Antibody Fv design against proteasome assembly chaperone 3

An arginine on a helix, with a tryptophan one turn further along, marks the site this antibody Fv was modelled against on proteasome assembly chaperone 3 from the Asgard group. All structures were computed, and whether each change raised or lowered binding was a prediction that no measurement confirmed.

Target sequence: MDAKNINDFDVETKTGSLRVRVMYLENGLIILLSDSSEFRLGNTAVSIPEGRGRNEPASTTLFSKAMDSTLARTLAERISSWTEKSCILVVSVKDFDRASTMGVMRALKQHLQQE

Starting design: VH: EVQLVESGGGLIQPGGSLRLSCAASGLSISNKKMSWVRQAPGKGLEWVSVIGKTGRTYYADSVKGRFTISRDNSKNTLYLQMNSLRAEDTAVYYCARYVYNSDSWGQGTLVTVSS VL: DIQMTQSPSSLSASVGDRVTITCQASQDVLPFVNWYQQKPGKAPKLLIYDSDRLQTGVPSRFSGSGSGTDFTFTISSLQPEDIATYYCQQEKKYPKTFGQGTRLEIK

Backbone model:
């Protein structure tokens, strides 16, 4: 049973199972991705949805552990676009690649479109 | 069962205005992503506008500034206010609802803009 | 705006044939491409979402694949009731643009 504002689920990818925690705030979301049994700090992206004068979401990164943060930013932007909310995405996944990102995107889209 | 029924189409002179309605039954349109898609005679589909879960609105460039999407939750009805109509706005207008793994479309209402 | 270019614009095939329609996006749209079927005089119907996921109630002869910019829609064994126009649509960015359509006819 998830806490009132926290939902956990798993995503099966070609490289293994990823754990996802979605934490709902009044004005946004915090989403944690982990390839282990515990959630950890990691490559962090912050995003906002499309808005006045912008037809695309916007994002930036914090506390990056890798040179390429493009995938985390892309995922965060999709989440903000779907939910129309600001998002903090924390990725603690070794070798987070495009295939894993797409798998997570599909699962999160399914989960978040039900709200 | 979900039904969407468009109305308000007709023949109008260039520069005129029309308001299209989309009455929904079998679901509430409150806090749902709802859109308008049009199809000129003999042509393909063209995305026109969407109103998001939080009430944010987006428009195709071809209609921005002239069309306004809105909804009335008490009547469970989506609207498209069309001002400054042009001949190229002639089309069947569909309202549509997208949810994960499901879609609902109305049967469309014809708007003809002709001198 | 992201442009979606379908090929071919029309095609004719026999019952039982394998039919393939392609769609190319002008930018990376990840897997977020839908495929619609539209029969004459009717509203469009969603067949495939997220590039390769089959909508509930849609026959298994329909399938999709692709990610990034190149997407494929396939009918494995064409049936008479599949006469329609088919559209791809990207759902990554506003405006959520459609391809120009592919008209499918039976020989």
């Amino acid at each position: 049973m998830d806490a009132k504002n926290i939902n956990d689920f798993d995503v099966e990818t070609k490289t293994g199972s990823l754990r996802v925690r979605v934490m709902y705030l009044e004005n946004g979301l915090i989403i944690l991705l982990s390839d282990s049994s515990e959630f950890r700090l990691g490559n962090t992206a912050v995003s906002i949805p499309e808005g006045r004068g912008r037809n695309e979401p916007a994002s930036t990164t914090l506390f990056s552990k890798a040179m390429d943060s493009t995938l985390a930013r892309t995922l965060a932007e999709r989440i903000s676009s779907w939910t129309e909310k600001s998002c903090i995405l924390v990725v603690s996944v070794k070798d987070f690649d495009r295939a894993s990102t797409m798998g997570v995107m599909r699962a999160l889209k399914q989960h978040l479109q039900q709200e | 069962e979900v039904q969407l029924v468009e109305s308000g189409g007709g023949l109008i002179q260039p520069g005129g205005s029309l308001r299209l309605s989309c009455a929904a039954s079998g679901l509430s349109i409150s806090n749902k992503k709802m859109s308008w898609v049009r199809q000129a005679p003999g042509k393909g589909l063209e995305w026109v506008s969407v109103i998001g879960k939080t009430g944010r609105t987006y428009y195709a460039d071809s209609v921005k500034g002239r069309f306004t999407i809105s909804r009335d939750n008490s009547k469970n009805t989506l609207y498209l206010q069309m001002n400054s109509l042009r001949a190229e706005d002639t089309a069947v207008y569909y309202c549509a609802r997208y949810v994960y793994n499901s879609d609902s479309w109305g049967q469309g209402t014809l708007v003809t803009v002709s001198s | 705006d992201i442009q979606m270019t379908q090929s071919p614009s029309s095609l004719s095939a026999s019952v039982g044939d394998r039919v393939t329609i392609t769609c190319q996006a002008s930018q990376d749209v990840l897997p977020f491409v839908n495929w619609y079927q539209q029969k004459p005089g009717k509203a469009p119907k969603l067949l495939i979402y997220d590039s390769d996921r089959l909508q509930t109630g849609v026959p298994s002869r329909f399938s999709g694949s692709g990610s990034g910019t190149d997407f494929t829609f396939t009918i494995s064994s064409l049936q008479p009731e599949d006469i329609a126009t088919y559209y791809c649509q990207q759902e990554k960015k506003y405006p959520k643009t459609f391809g120009q359509g592919t008209r499918l006819e039976i020989k």

Numbering runs sequentially along each chain rather than following an antibody scheme.

That arginine, target Arg78, lay on a helical face with Trp82, Met102, Met105 and the basic Arg98, Arg106 and Lys109. Light-chain CDR-L1 covered the hydrophobic part, while light-chain Asp28, Asp50 and Asp52 formed salt bridges with target Arg98, Lys109 and Arg106, respectively. Heavy-chain CDR-H2 met acidic target loops at Glu50 and Glu84, and light-chain CDR-L3 reached target Arg78, Glu50 and Glu56. Each mutant was made from the best design so far and compared with it.

Mutant 1. Relative to the starting design, heavy-chain R56E + light-chain S51R made the Fv a far poorer predicted binder. Heavy-chain Arg56 had rested against target Pro49 and hydrogen-bonded to the Glu50 backbone, while light-chain Ser51 had grazed target Arg106. The mutant could not be placed reliably. Both replacements probably brought like charges together, but their effects could not be separated, and the pair was dropped.

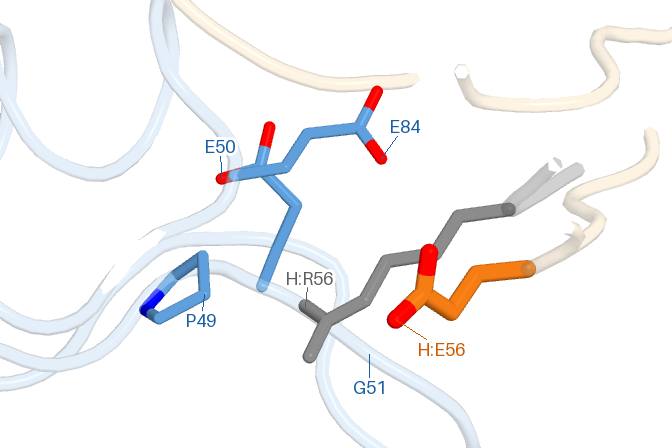
Heavy-chain R56E near target Pro49, Glu50, Gly51 and Glu84, with the old side chain gray, the new one orange and target residues blue. Here and below, any dashes link polar atoms that lie close in one sampled model; the description keeps to bonds found in a majority of the models.

Mutant 2. For light-chain E91D, predicted binding was about steady. Glu91 in CDR-L3 had only brushed target Arg78, whereas the shorter aspartate formed a salt bridge with target Lys109. Either acid appeared to suit these basic surroundings, but the new bridge brought no clear gain and Glu91 stayed.

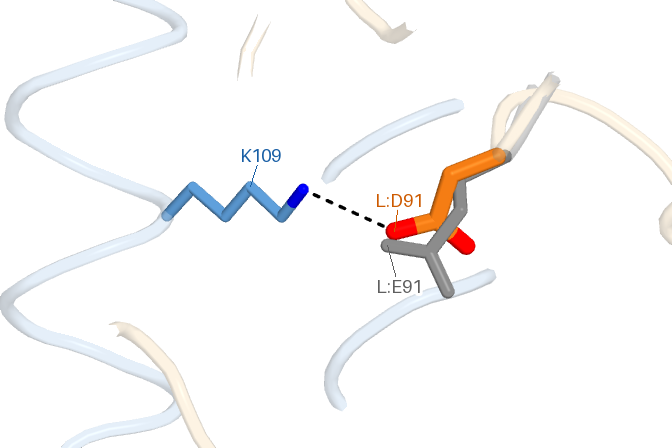
Light-chain E91D with target Lys109.

Mutant 3. The heavy-chain R56Y change seemed to do little to computed binding. The ring lay against target Glu50, Gly51 and Glu84, giving up the arginine's Pro49 contact and backbone hydrogen bond. Heavy-chain Tyr58 lost hold of target Glu50, while heavy-chain Lys33 and Lys53 gained hydrogen bonds to the backbone of target Ser81 and Trp82, respectively. Gains and losses may have cancelled, and the replacement was not kept.

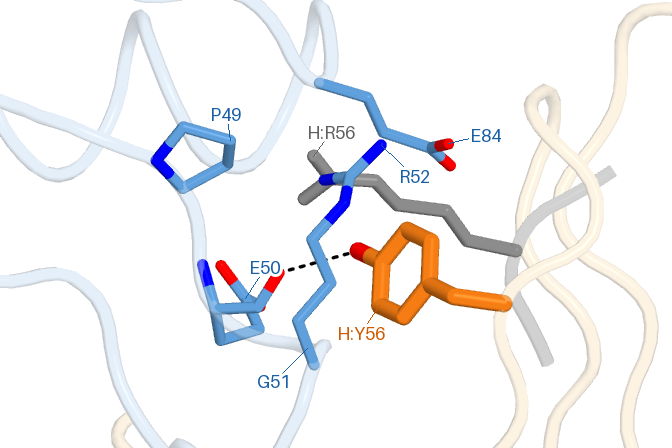
Heavy-chain R56Y beside target Pro49 to Arg52 and Glu84.

Mutant 4. With light-chain L30Y, the prediction was for weakened binding. Leu30 in CDR-L1 had nestled against target Thr74, Arg78 and Met105. Tyrosine met Met102 instead, and light-chain Phe32 lost contact with target Lys109. The longer, rigid ring probably could not occupy the leucine's niche, so Leu30 remained.

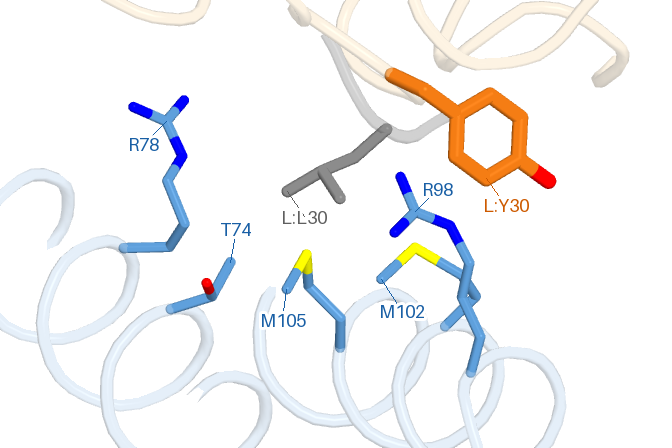
Light-chain L30Y among target Thr74, Arg78, Arg98, Met102 and Met105.

Mutant 5. Heavy-chain Y100L left the Fv a roughly equivalent binder in the model. Leucine in CDR-H3 leaned on target Gln110 as tyrosine had, suggesting that this contact needed no ring. Light-chain Pro31 and Phe32 slipped away from target Arg106 and Lys109, respectively, at no evident cost. Tyr100 was retained.

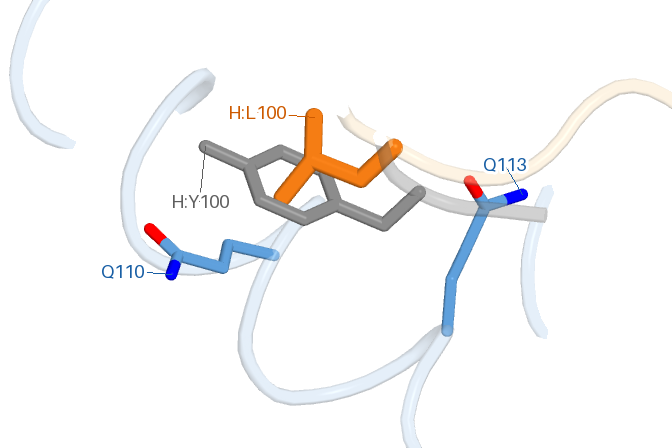
Heavy-chain Y100L with target Gln110 and Gln113.

Mutant 6. For heavy-chain G52N, expected binding was lower. Gly52 in CDR-H2 had scarcely reached target Glu84, and asparagine pressed against it. However, heavy-chain Arg56 lost target Pro49 and light-chain Pro31 lost target Arg106. A side chain here may have crowded the approach or strained a loop that relied on glycine's flexibility. Gly52 stayed.

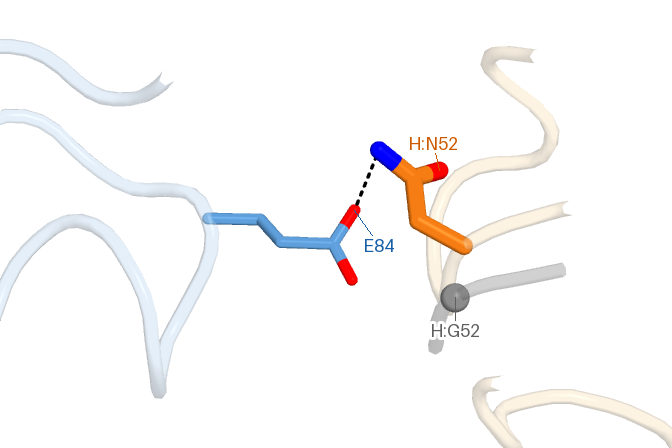
Heavy-chain G52N next to target Glu84.

Mutant 7. The heavy-chain Y100H change appeared to make little difference to predicted binding. Histidine preserved the contact with target Gln110. Its smaller, more polar ring served about as well as tyrosine or leucine, implying a permissive position, and it was not adopted.

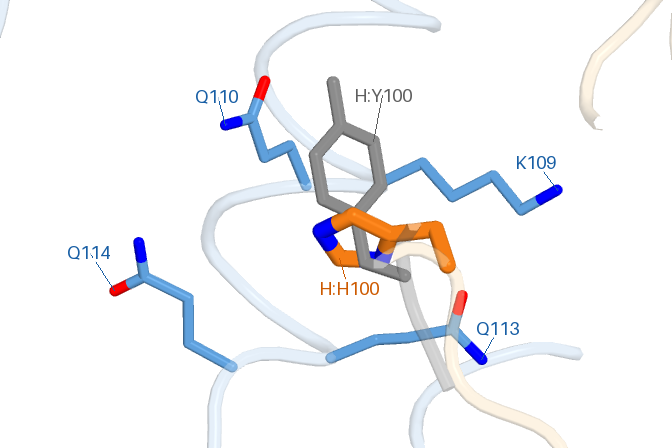
Heavy-chain Y100H near target Lys109, Gln110, Gln113 and Gln114.

Mutant 8. After light-chain R53P, modelled binding was essentially unchanged. Arg53 in CDR-L2 had placed a positive charge near target Arg106, and proline replaced this with a packing contact. Light-chain CDR-L3 gained interactions with target Asn55 and Glu56, but light-chain Leu30, light-chain Pro31 and heavy-chain Arg56 each lost contact elsewhere. Removing the apparent repulsion gave no net benefit, so Arg53 remained.

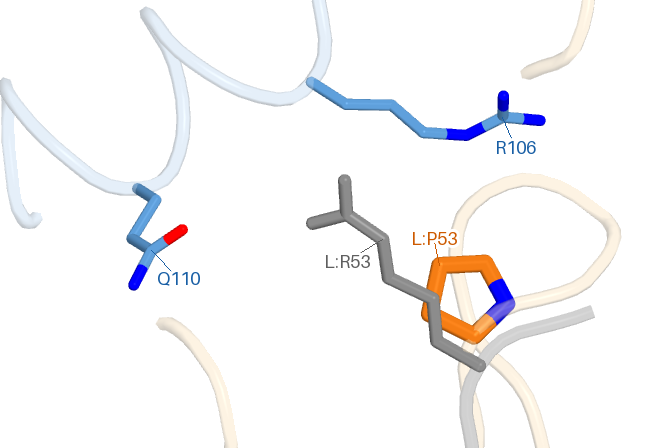
Light-chain R53P with target Arg106 and Gln110.

Mutant 9. Light-chain E91K made the Fv a much poorer predicted binder than the best design so far. Glu91 had made only a glancing contact with target Arg78, yet the lysine mutant had no dependable binding pose. Since aspartate had been tolerated, the likely cause was positive charge near target Arg78 and Lys109. The replacement was discarded.

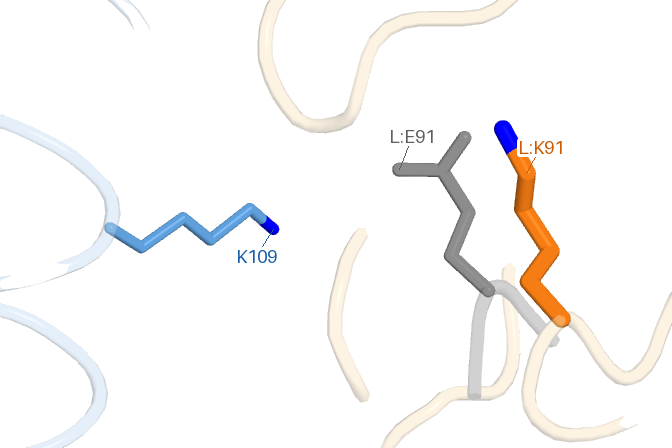
Light-chain E91K near target Lys109.

Mutant 10. For heavy-chain R56N + Y58F, computed binding was higher. Both original residues had hydrogen-bonded to the backbone of target Glu50. Asn56 now only skimmed that residue, while Phe58, lacking the hydroxyl, lay against Glu50 and Gly51. Heavy-chain Lys53 gained a hydrogen bond to the target Trp82 backbone, and light-chain Tyr94 gained packing and a backbone hydrogen bond with target Asn55, although CDR-L1 shed some helix contacts. The Fv may have settled better against the target loops, but neither replacement could be credited alone. This became the best design so far.

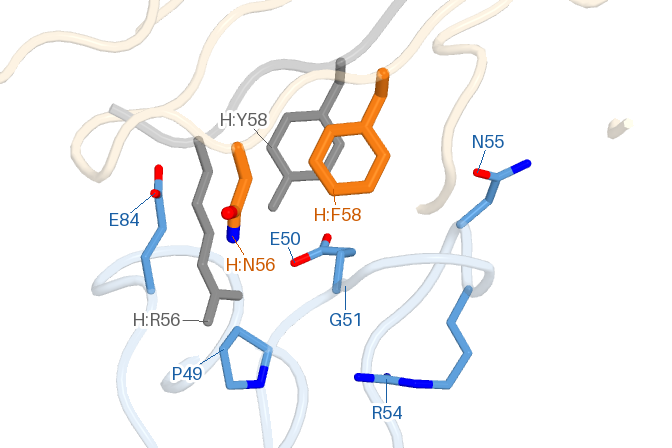
Heavy-chain R56N + Y58F with target Pro49, Glu50, Gly51, Arg54, Asn55 and Glu84.

Mutant 11. The heavy-chain Y100E change seemed neither to help nor to hurt in the prediction. Tyr100 now rested on target Lys109, and glutamate did likewise without forming a salt bridge. Light-chain Leu30 regained target Met105. Even an opposite charge offered no clear advantage at this tolerant position, and tyrosine stayed.

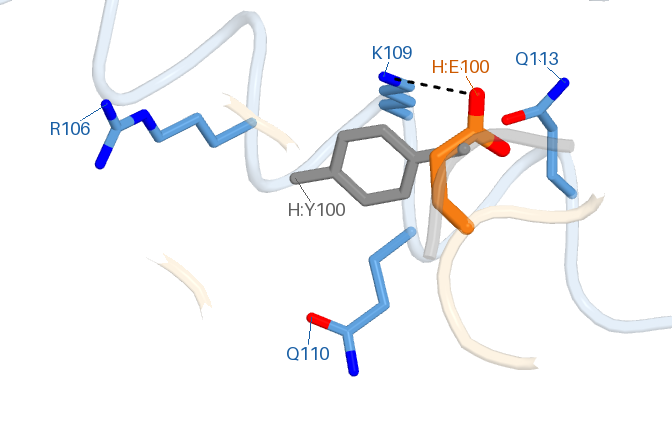
Heavy-chain Y100E near target Arg106, Lys109, Gln110 and Gln113.

Mutant 12. With light-chain E91R, predicted binding was greatly weakened. Glu91 had by now formed a hydrogen bond through its backbone to target Arg78, and no trustworthy complex emerged with arginine. As with lysine, a long cationic side chain was probably incompatible with this basic patch. Glu91 was kept.

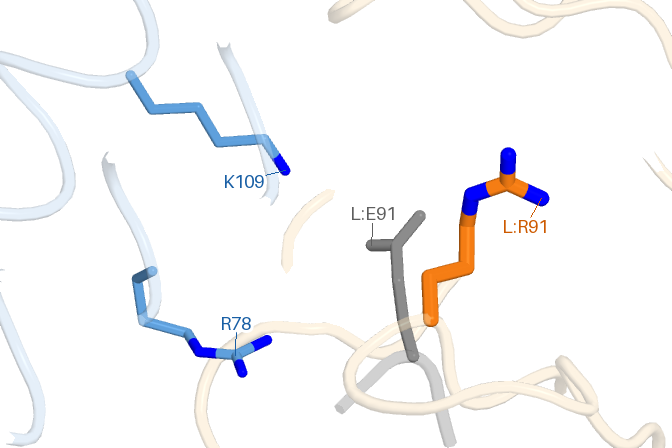
Light-chain E91R with target Arg78 and Lys109.

Mutant 13. Relative to the best design so far, light-chain L30S gave a poorer modelled binder. Leucine had been seated against target Thr74, whereas serine merely grazed target Arg98. Together with the tyrosine result, this suggested that the niche needed a medium-sized aliphatic side chain. Leu30 stayed.

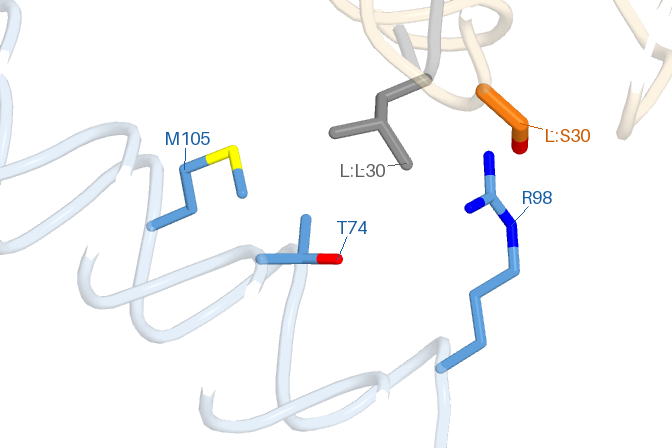
Light-chain L30S near target Thr74, Arg98 and Met105.

Mutant 14. For heavy-chain V99I, predicted binding held about level. Both side chains in CDR-H3 only just reached target Glu115, the last residue of the chain. The extra carbon evidently found little to engage, and it was not carried forward.

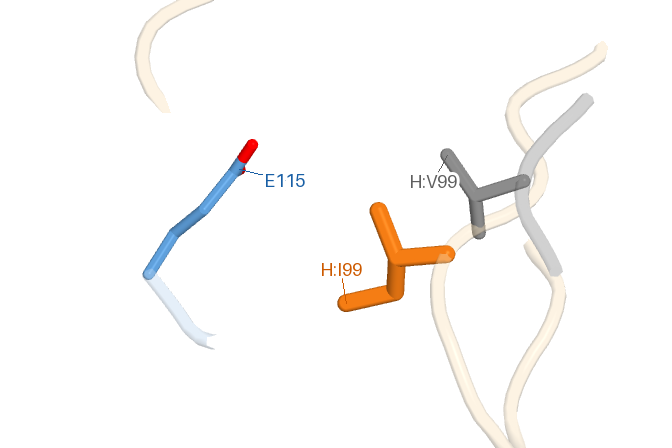
Heavy-chain V99I with target Glu115.

Mutant 15. The light-chain F32L change seemed to help computed binding. Phe32 in CDR-L1 had touched target Arg78, Trp82 and Met105, while leucine retained only Arg78. The contacts did not explain the gain, though a smaller side chain may have eased crowding. This became the best design so far.

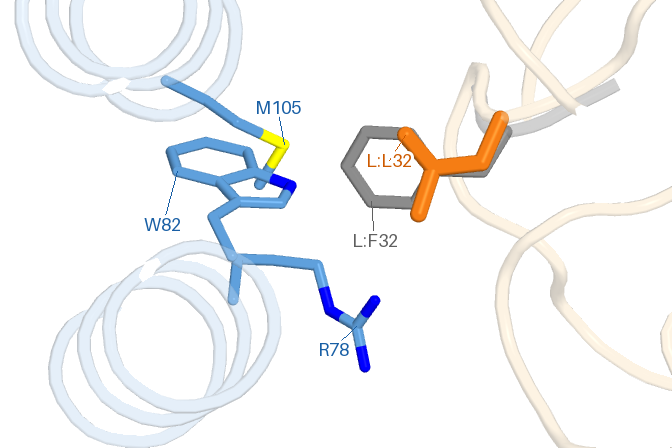
Light-chain F32L among target Arg78, Trp82 and Met105.

Mutant 16. With light-chain P31F, the prediction was for improved binding. Proline had touched only target Met102, but phenylalanine spread across Met102, Met105 and Arg106, and light-chain Ser51 gained a hydrogen bond to that arginine. Aromatic rings pair well with methionine and arginine side chains, so fuller coverage of this helix probably contributed. The replacement was carried into the best design so far.

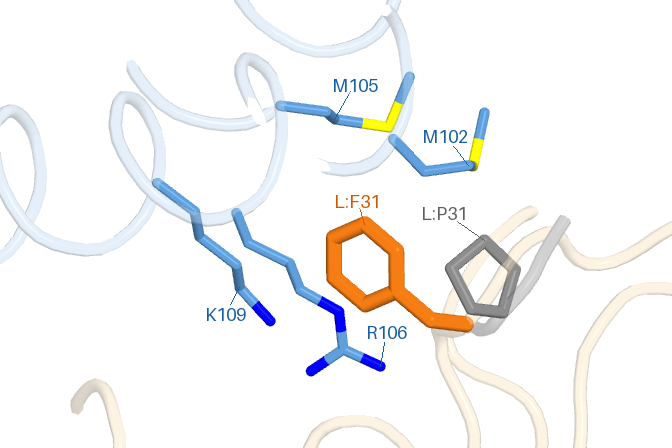
Light-chain P31F with target Met102, Met105, Arg106 and Lys109.

Mutant 17. Heavy-chain T54A produced an approximately equivalent predicted binder. Thr54 in CDR-H2 had hydrogen-bonded to target Glu84 through both backbone and side chain. Alanine preserved the backbone bond, suggesting that the hydroxyl added little. Thr54 was left in place.

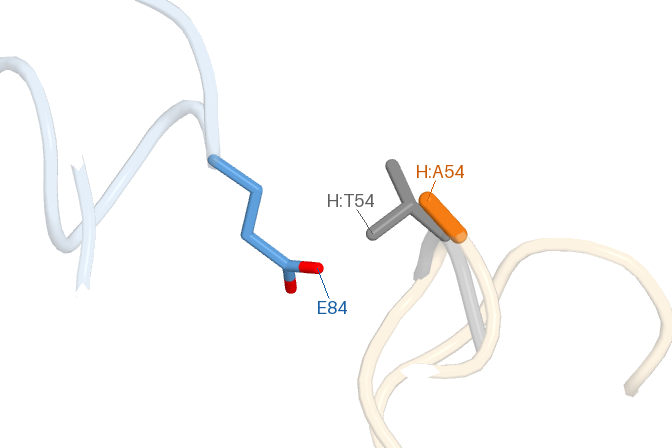
Heavy-chain T54A beside target Glu84.

Mutant 18. For light-chain L32R + E91Y, expected binding was far lower. Leu32 had rested against target Arg78 and Glu91 had lightly touched it, but the mutant's position on the target was uncertain. The pair added positive charge and bulk while removing an acid beside that arginine, a plausible cause that could not be assigned to either replacement alone. It was dropped.

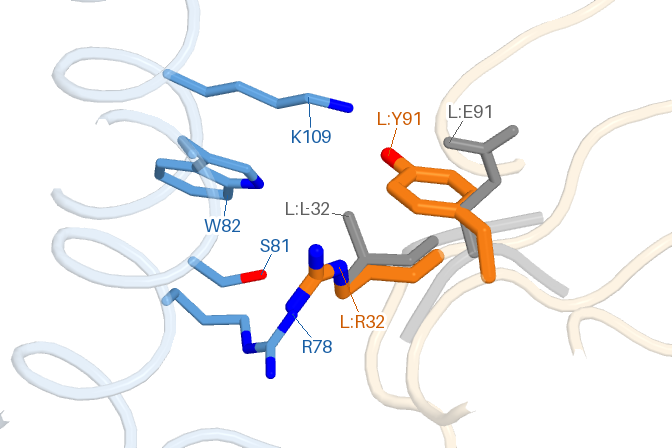
Light-chain L32R + E91Y laid onto the earlier design's pose, with target Arg78, Ser81, Trp82 and Lys109.

The best design overall was mutant 16, carrying heavy-chain R56N + Y58F and light-chain P31F + F32L. Its interface was modelled with confidence, and it was predicted to bind far better than the starting design.

Final design: VH: EVQLVESGGGLIQPGGSLRLSCAASGLSISNKKMSWVRQAPGKGLEWVSVIGKTGNTFYADSVKGRFTISRDNSKNTLYLQMNSLRAEDTAVYYCARYVYNSDSWGQGTLVTVSS VL: DIQMTQSPSSLSASVGDRVTITCQASQDVLFLVNWYQQKPGKAPKLLIYDSDRLQTGVPSRFSGSGSGTDFTFTISSLQPEDIATYYCQQEKKYPKTFGQGTRLEIK

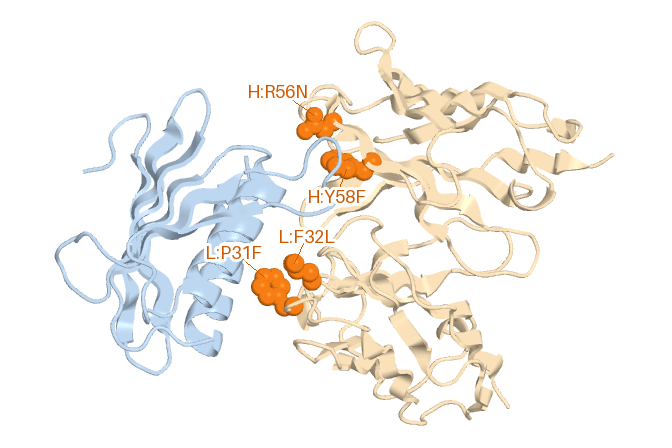
The whole final complex, with the target pale blue, the binder pale orange and side chains that differ from the start as orange spheres.

The predictions favored a shaped hydrophobic CDR-L1 on the target helices: light-chain leucine at 30 against target Thr74, Arg78 and the methionines, phenylalanine at 31 across Met102, Met105 and Arg106, and leucine at 32 against Arg78. They also favored an acid at light-chain 91. Light-chain Asp28, Asp50 and Asp52 complemented the basic rim, and light-chain Lys93 and Tyr94 held target Glu56 and Asn55, although none of these was varied.

At the target loops, the predictions favored heavy-chain Asn56 and Phe58 as a pair beside Glu50 and Gly51, and glycine at heavy-chain 52, with the backbone of heavy-chain 53 and 54 bonding to Glu84. The replacements tried at heavy-chain 54, 99 and 100 and light-chain 53 mattered little. The choices to avoid, by prediction, were tyrosine or serine at light-chain 30, asparagine at heavy-chain 52, both pairs that put a new charge beside a like one, and especially a positive side chain at light-chain 91, near target Arg78 and Lys109.